Engineer: The target is glucose-1-phosphate adenylyltransferase from green plants, possibly just one domain: MGADYYETEADKRFLAAKGSVPIGIGRNSHIKRAIVDKNARIGENVKIINSDNVQEAARETQGYFIKSGIVTVIKDALIPSGTVI

The starting design is a 64-residue minibinder: SKEVIKEIIPFLSPDTREAVEALLEEFPEVIDDEEFVIVNDGDPGTVVARGSGGRYYRFRRRRQ

Here is the predicted structure of the unmutated complex.
């Protein structure tokens, strides 16, 4: 009985040293009215808040789209640290 | 509203689509929450949703 499948401090430091963004949502990020699909890598200090209330946006090459004001982060997408949507 | 999410569902991965549909069937009010966030945490058929004021929806469909 045990949940052995979580990142250690060493794993986090290794990924940061490579410049990679781990799967999940980084520290200090603020997300609202959004769907985050499987295996998305969302960095630190990311704001997915759609403050301009954009209703439709085709940003698939950047890893997301907006439909009816809802931001969807696509499966396997990378949203770099510091991104503002 | 639930109609808004239907425009998005076809673009989700299959397991996320299934989980989101099931979540909204049981908790339709999630989509009306201005702060909602729905996340597929990588476990098949599992979705975690969060709402305003720190409300937290964990929905998990267990598969074999």
């Amino acid at each position: 009985m045990g949940a052995d499948y979580y990142e250690t401090e060493a794993d986090k430091r290794f990924l940061a040293a490579k410049g990679s963004v781990p799967i999940g949502i980084g520290r200090n990020s603020h997300i609202k009215r959004a769907i985050v699909d499987k295996n998305a890598r969302i960095g630190e200090n990311v704001k997915i808040i759609n403050s301009d209330n954009v209703q439709e946006a085709a940003r698939e090459t950047q890893g997301y789209f907006i439909k009816s004001g809802i931001v969807t982060v696509i499966k396997d997408a990378l949203i770099p640290s510091g991104t503002v949507i | 509203s639930k109609e808004v999410i239907k425009e998005i569902i076809p673009f989700l991965s299959p397991d996320t689509r299934e989980a989101v549909e099931a979540l909204l069937e049981e908790f339709p009010e999630v989509i009306d929450d201005e702060e909602f966030v729905i996340v597929n945490d990588g476990d098949p058929g599992t979705v975690v949703a969060r709402g305003s004021g720190g409300r937290y929806y964990r929905f998990r469909r267990r598969r074999q």

How does it sit?

Analyst: All structures and outcomes here are computed, not measured. Binder residues Phe36, Ile38 and Asn40 form backbone hydrogen bonds along the target's Arg33 to Val36. The binder's first helix lays Ile8 and Phe11 against the target's Phe65 and Lys67, with Ile8 also reaching Ile35, Ile70 and Thr72. Binder Ser13 and Thr16 hydrogen-bond to target Asp37.

Engineer: With this design as the reference, what do I31L in the third helix and F36E in a loop do?

Analyst: Predicted affinity falls. Glu36 keeps the backbone bonds but loses the ring's packing against target Arg33 and Ile70, a likely cost. Binder Leu31 also loses a faint contact with both.

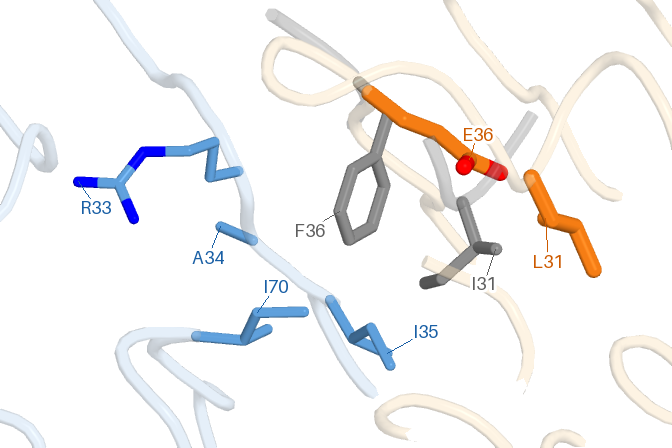
F36E and I31L near target Arg33 and Ile70, with old side chains gray, new ones orange and target residues blue. The close-ups each come from a single predicted structure, whose polar contacts are dashed; the description keeps to bonds found in a majority of the models.

Engineer: What about E7G in the first helix, with L12Y just beyond it?

Analyst: That scores below the reference. Gly7 gives up a hydrogen bond to target Ser68, and glycine tends to loosen helices. Tyr12 gains packing on target Ile35 and Thr72, but binder Ile8 loses Thr72, suggesting crowding.

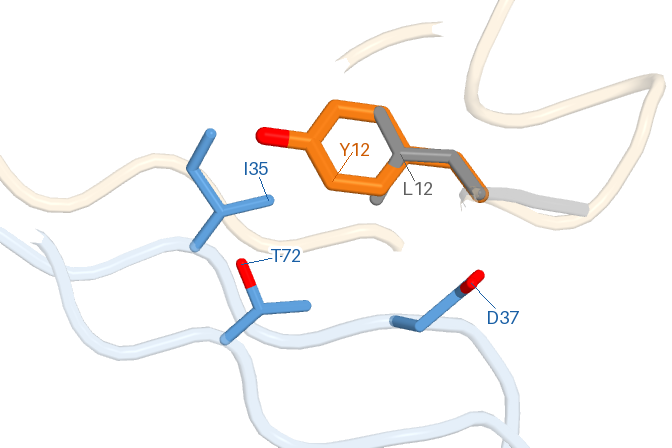
L12Y beside target Ile35, Asp37 and Thr72.

Engineer: And I5F with F36Y?

Analyst: Predicted affinity holds level. Phe5 adds target Ile70 to its Ile35 contact, while Tyr36 keeps Arg33 but loses Ile70. Gains and losses may cancel.

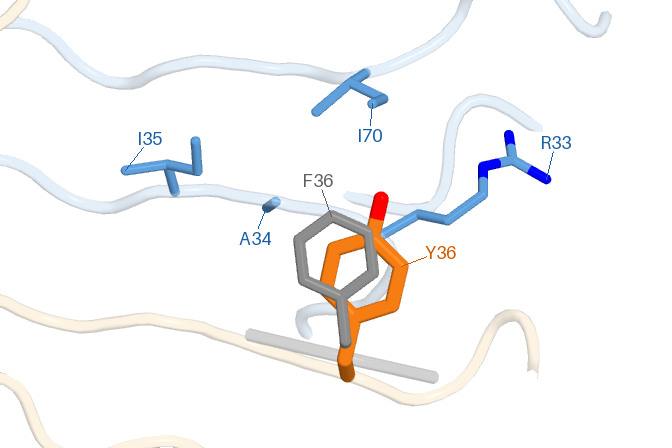
F36Y near target Arg33 and Ile70.

Engineer: How does L12K with F36Q fare?

Analyst: It is far less likely to bind, by the model. Lys12 loses leucine's light touch on target Ile35, Asp37 and Thr72, and Gln36 retains only backbone bonds. The pose shifts, and the first helix loses target Ser68. Both positions may need their hydrophobic character.

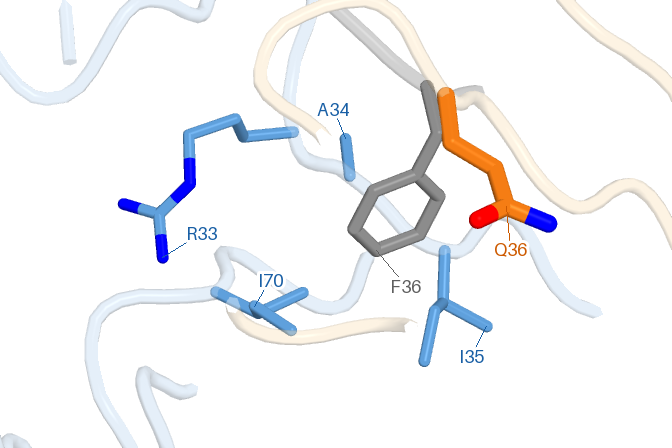
F36Q near target Arg33 and Ile70.

Engineer: What about V4E in the first helix and P44K in a loop?

Analyst: The pair scores level with the reference. In a shifted pose, Glu4 trades valine's packing on target Ile70 for a salt bridge to Arg33. Position 44 has no lasting target contact either way.

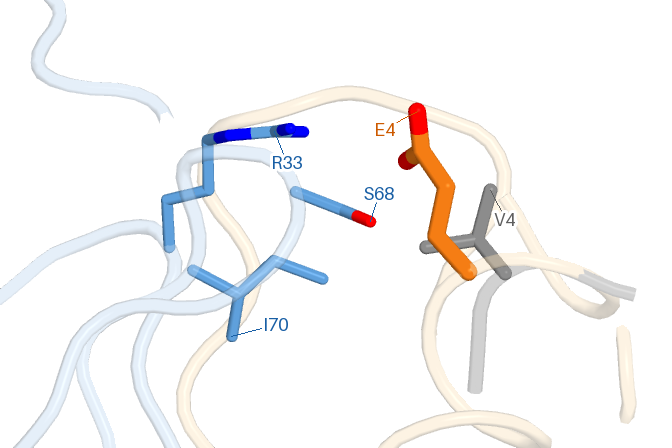
V4E near target Arg33, Ser68 and Ile70, with the old binder overlaid on the new pose.

Engineer: And E7P, with T46V in the second strand?

Analyst: Predicted affinity rises, making this the reference. Glu7 bonded to target Ser68 but sat near the negative Glu56. Pro7 instead rests against target Lys67, and binder Val4 gains a backbone bond to Ser68. Charge relief may help, though the Gly7 design had that too and fell. Val46, off the interface, could also contribute.

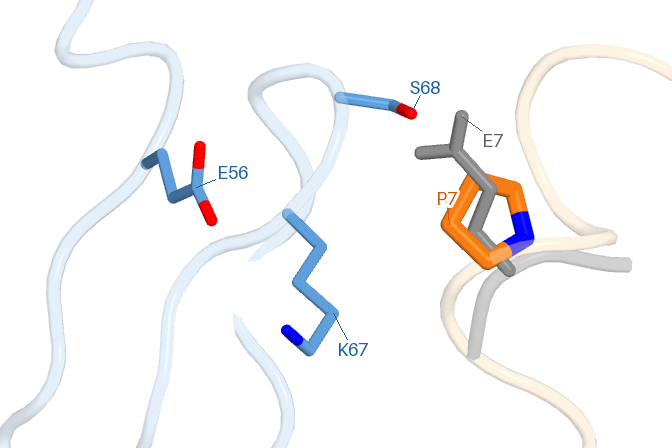
E7P near target Glu56, Lys67 and Ser68.

Engineer: What follows from V4M with the loop change E35K?

Analyst: Predicted affinity barely moves. Met4 meets target Ser68 as valine did. Lys35 only grazes target Lys32, where glutamate packed, so that contact seems dispensable.

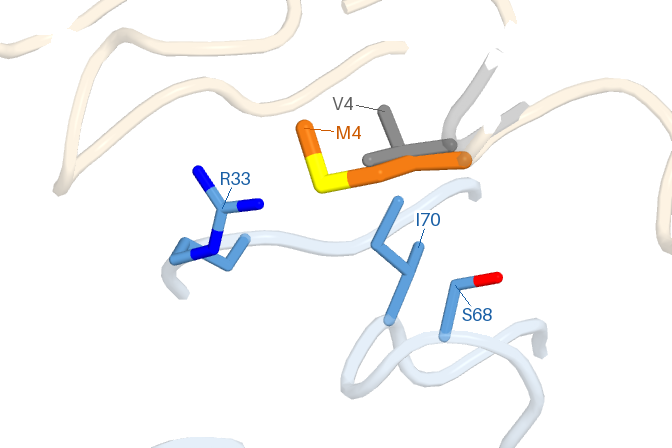
V4M near target Arg33, Ser68 and Ile70.

Engineer: And I8M with L12E?

Analyst: It scores far below the reference. Met8 loses isoleucine's hold on target Phe65, Lys67, Ile70 and Thr72. The pose shifts, Glu12 lands on Phe65, and binder Phe11 comes away. A flexible side chain and a new charge probably suit this largely nonpolar patch poorly.

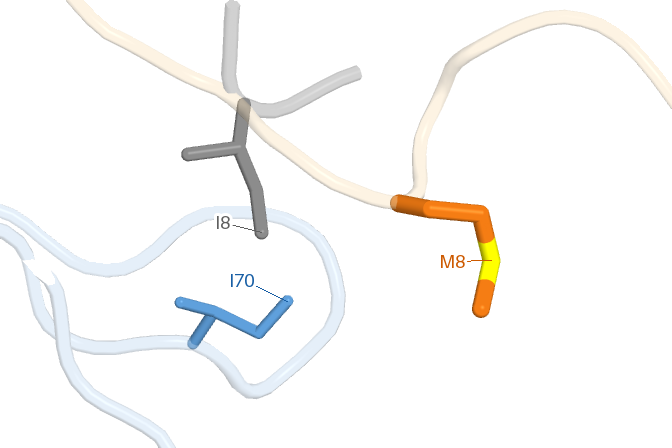
I8M near target Ile70, with the old binder overlaid on the new pose.

Engineer: What about two loop prolines, L12P and E34P?

Analyst: The design is much less likely to bind, by the model. Both original residues touched the target lightly, but now no reliable pose emerges, so contacts cannot explain it. Proline may distort a loop.

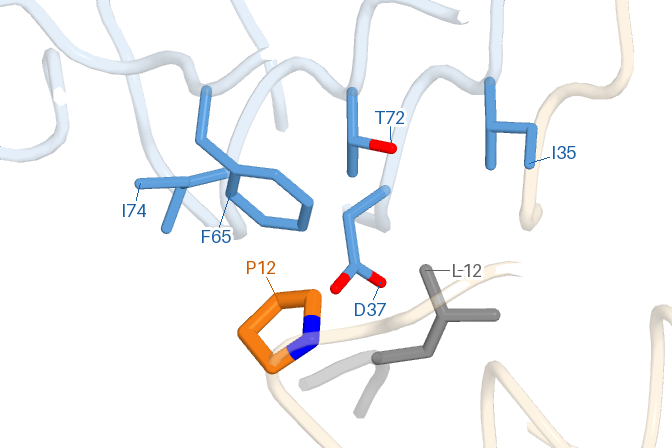
L12P with target Ile35, Asp37 and Thr72.

Engineer: And D15L in the second helix, with N40Q in the first strand?

Analyst: Predicted affinity falls sharply. Leu15 cannot keep aspartate's salt bridge to target Lys38, and Gln40 loses asparagine's packing there. Both turn to target Asp37 as the pose shifts and binder Ile8 leaves Phe65 and Lys67. Either change could be responsible.

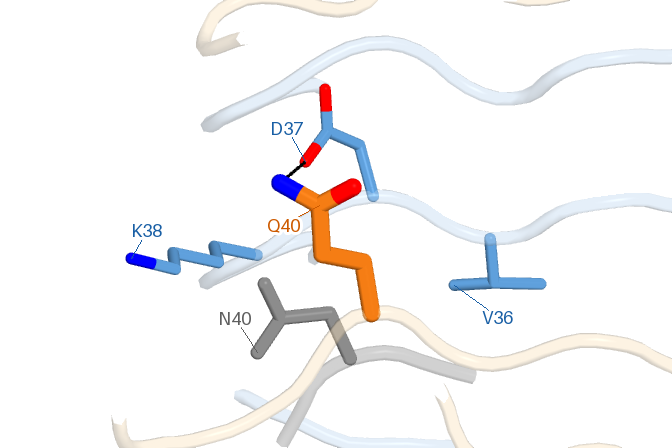
N40Q beside target Val36, Asp37 and Lys38.

Engineer: What does E34P do with A49I, in the second strand?

Analyst: It scores above the reference and replaces it. The contacts don't say why: Pro34 skims target Lys32 and Arg33 as glutamate did, and position 49 stays off the target. The pair may steady the fold. Since Pro34 is tolerated here, Pro12 is the likelier cause of the earlier collapse.

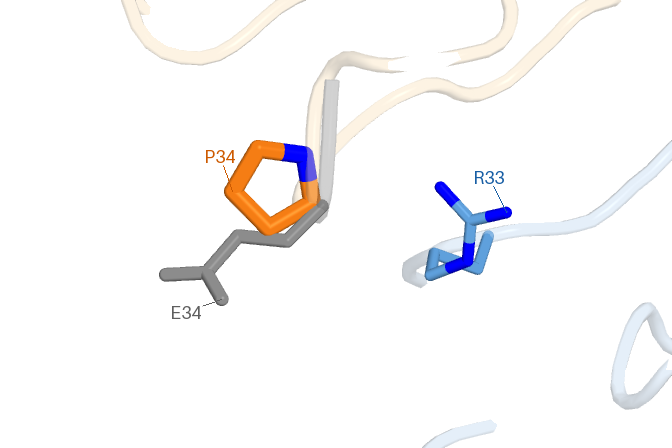
E34P near target Arg33.

Engineer: And V4E with F11Y?

Analyst: It is about as likely to bind, by the model. Glu4 adds a bridge to target Arg33, and Tyr11 preserves the ring's packing on Phe65 and Lys67. But the pose shifts, and backbone bonds from binder Ile31 and Asp33 to Arg33 disappear, perhaps offsetting the gain.

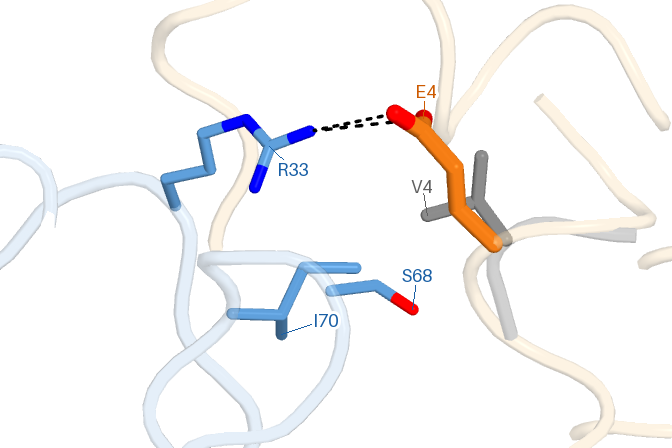
V4E near target Arg33, Ser68 and Ile70, with the old binder overlaid on the new pose.

Engineer: What about P7E with I31Y?

Analyst: Predicted affinity drops steeply. Glu7, like proline in the reference, only brushes target Lys67 and Ser68, but binder Val4 loses its Ser68 bond. Tyr31 keeps a backbone bond to target Arg33 while losing isoleucine's packing on Ile70. Both losses could matter.

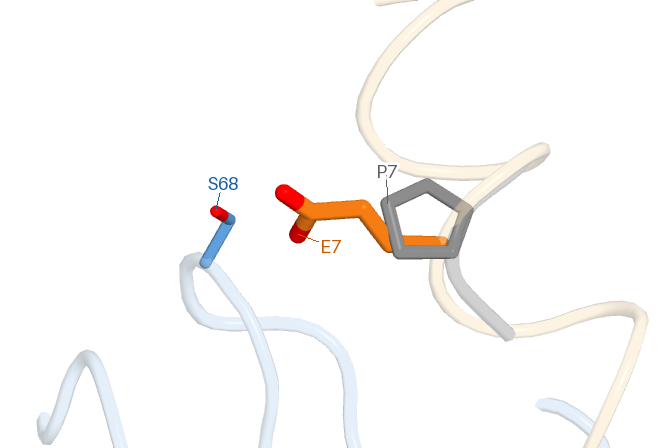
P7E near target Ser68, with the old binder overlaid on the new pose.

Engineer: And V4I, with R50Q in the second strand?

Analyst: This scores below the reference. Ile4 adds packing on target Ser68 and Ile70, but binder Ile5 leaves Ile35. Shorter Gln50 loses arginine's hydrogen bond to the backbone of target Ile31, plausibly outweighing the gain.

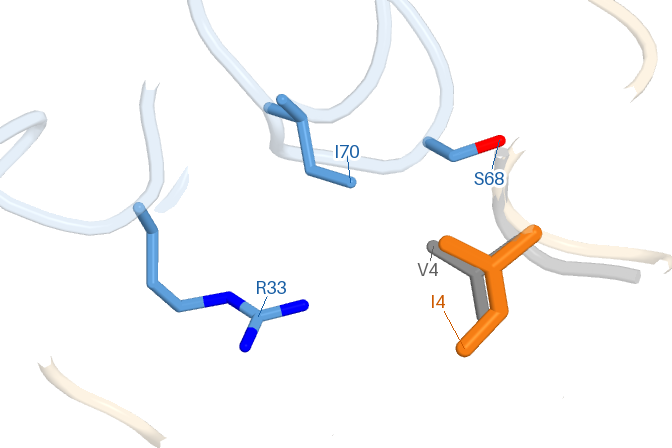
V4I near target Arg33, Ser68 and Ile70.

Engineer: How about F11Y with A19G, in the second helix?

Analyst: It is less likely to bind, by the model. Tyr11 still lies against target Phe65 and Lys67, and position 19 stays off the target. Yet binder Arg50 loses its bond to target Ile31, perhaps because glycine loosens the fold.

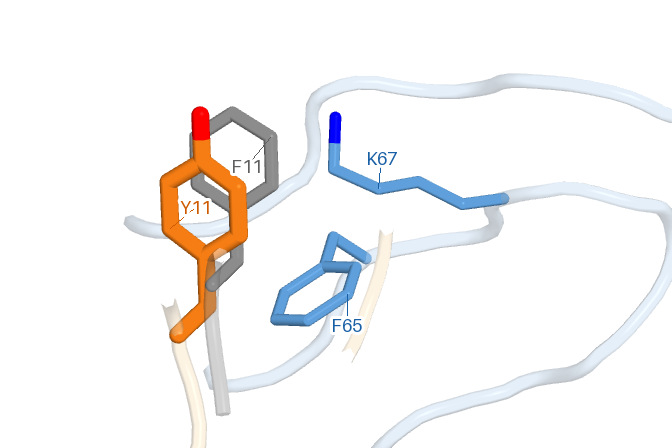
F11Y against target Phe65 and Lys67.

Engineer: And P7E with N40D?

Analyst: That scores far below the reference. Glu7 bonds to target Ser68 but sits near Glu56, and binder Val4 again loses its Ser68 bond. Asp40 keeps asparagine's contacts, though its charge may disfavor nearby target Asp37. Both reversals of Pro7 point toward keeping proline, without isolating it.

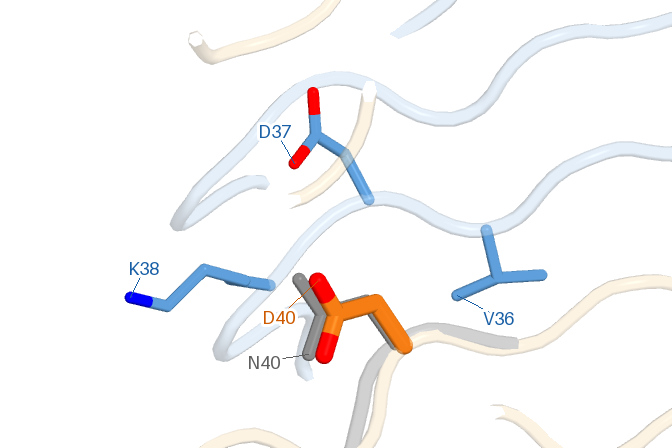
N40D beside target Val36, Asp37 and Lys38.

Engineer: What about V4E, with G51L in the second strand?

Analyst: Predicted affinity rises, and this becomes the reference. Glu4 keeps the backbone bond to target Ser68, packs against it and bridges to Arg33, though binder Asp15 loses its Lys38 bridge. Leu51, off the interface, may firm the strand. Earlier V4E pairings were neutral, so the new bridge cannot take sole credit.

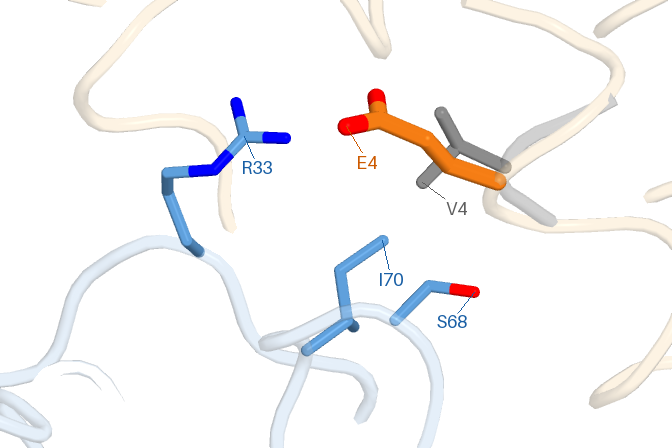
V4E near target Arg33, Ser68 and Ile70.

Engineer: And I8D, with I38W in the first strand?

Analyst: Predicted affinity falls a long way. Asp8 abandons the hydrophobic patch and merely grazes target Lys67. Trp38 keeps its backbone bonds and adds packing on target Ile35, but the pose shifts and binder Glu4 loses its contacts. Putting a charge in Ile8's place is the likely problem.

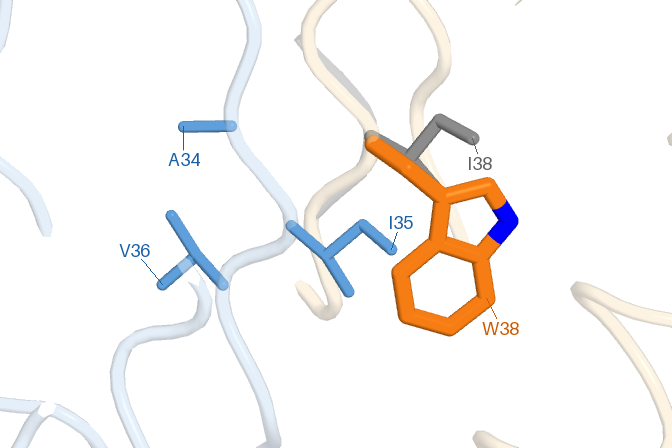
I38W beside target Ala34, Ile35 and Val36.

Engineer: Which design is best overall?

Analyst: It carries V4E, E7P, E34P, T46V, A49I and G51L, and scores far above the start, with a confidently predicted interface: SKEEIKPIIPFLSPDTREAVEALLEEFPEVIDDPEFVIVNDGDPGVVVIRLSGGRYYRFRRRRQ

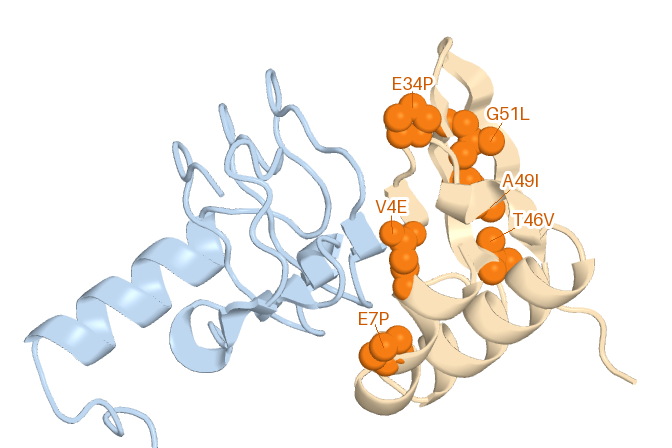
The final complex, with target pale blue, binder pale orange and changed side chains as orange spheres.

Engineer: What does this target want from a binder?

Analyst: The predictions favor backbone pairing from binder positions 36, 38 and 40 along target Arg33 to Val36, with an aromatic ring at 36. Beside it, they favor isoleucine at 8 and an aromatic at 11 covering target Phe65 and Lys67, with Ile8 reaching Ile70 and Thr72.

Around that core, the best design has binder Ser13 and Thr16 bonding to target Asp37, Glu4 pairing with Arg33, and Arg50 reaching the backbone of target Ile31. It also has proline at 7 and hydrophobic second-strand residues that may support the fold.

Changes came in pairs, so individual blame is uncertain. Still, the predictions favor keeping Leu12, Ile31 and Asn40 in the binder, and avoiding glycine in its helices, glutamate at 7, charge at 8 or 12, and loss of the ring at 36.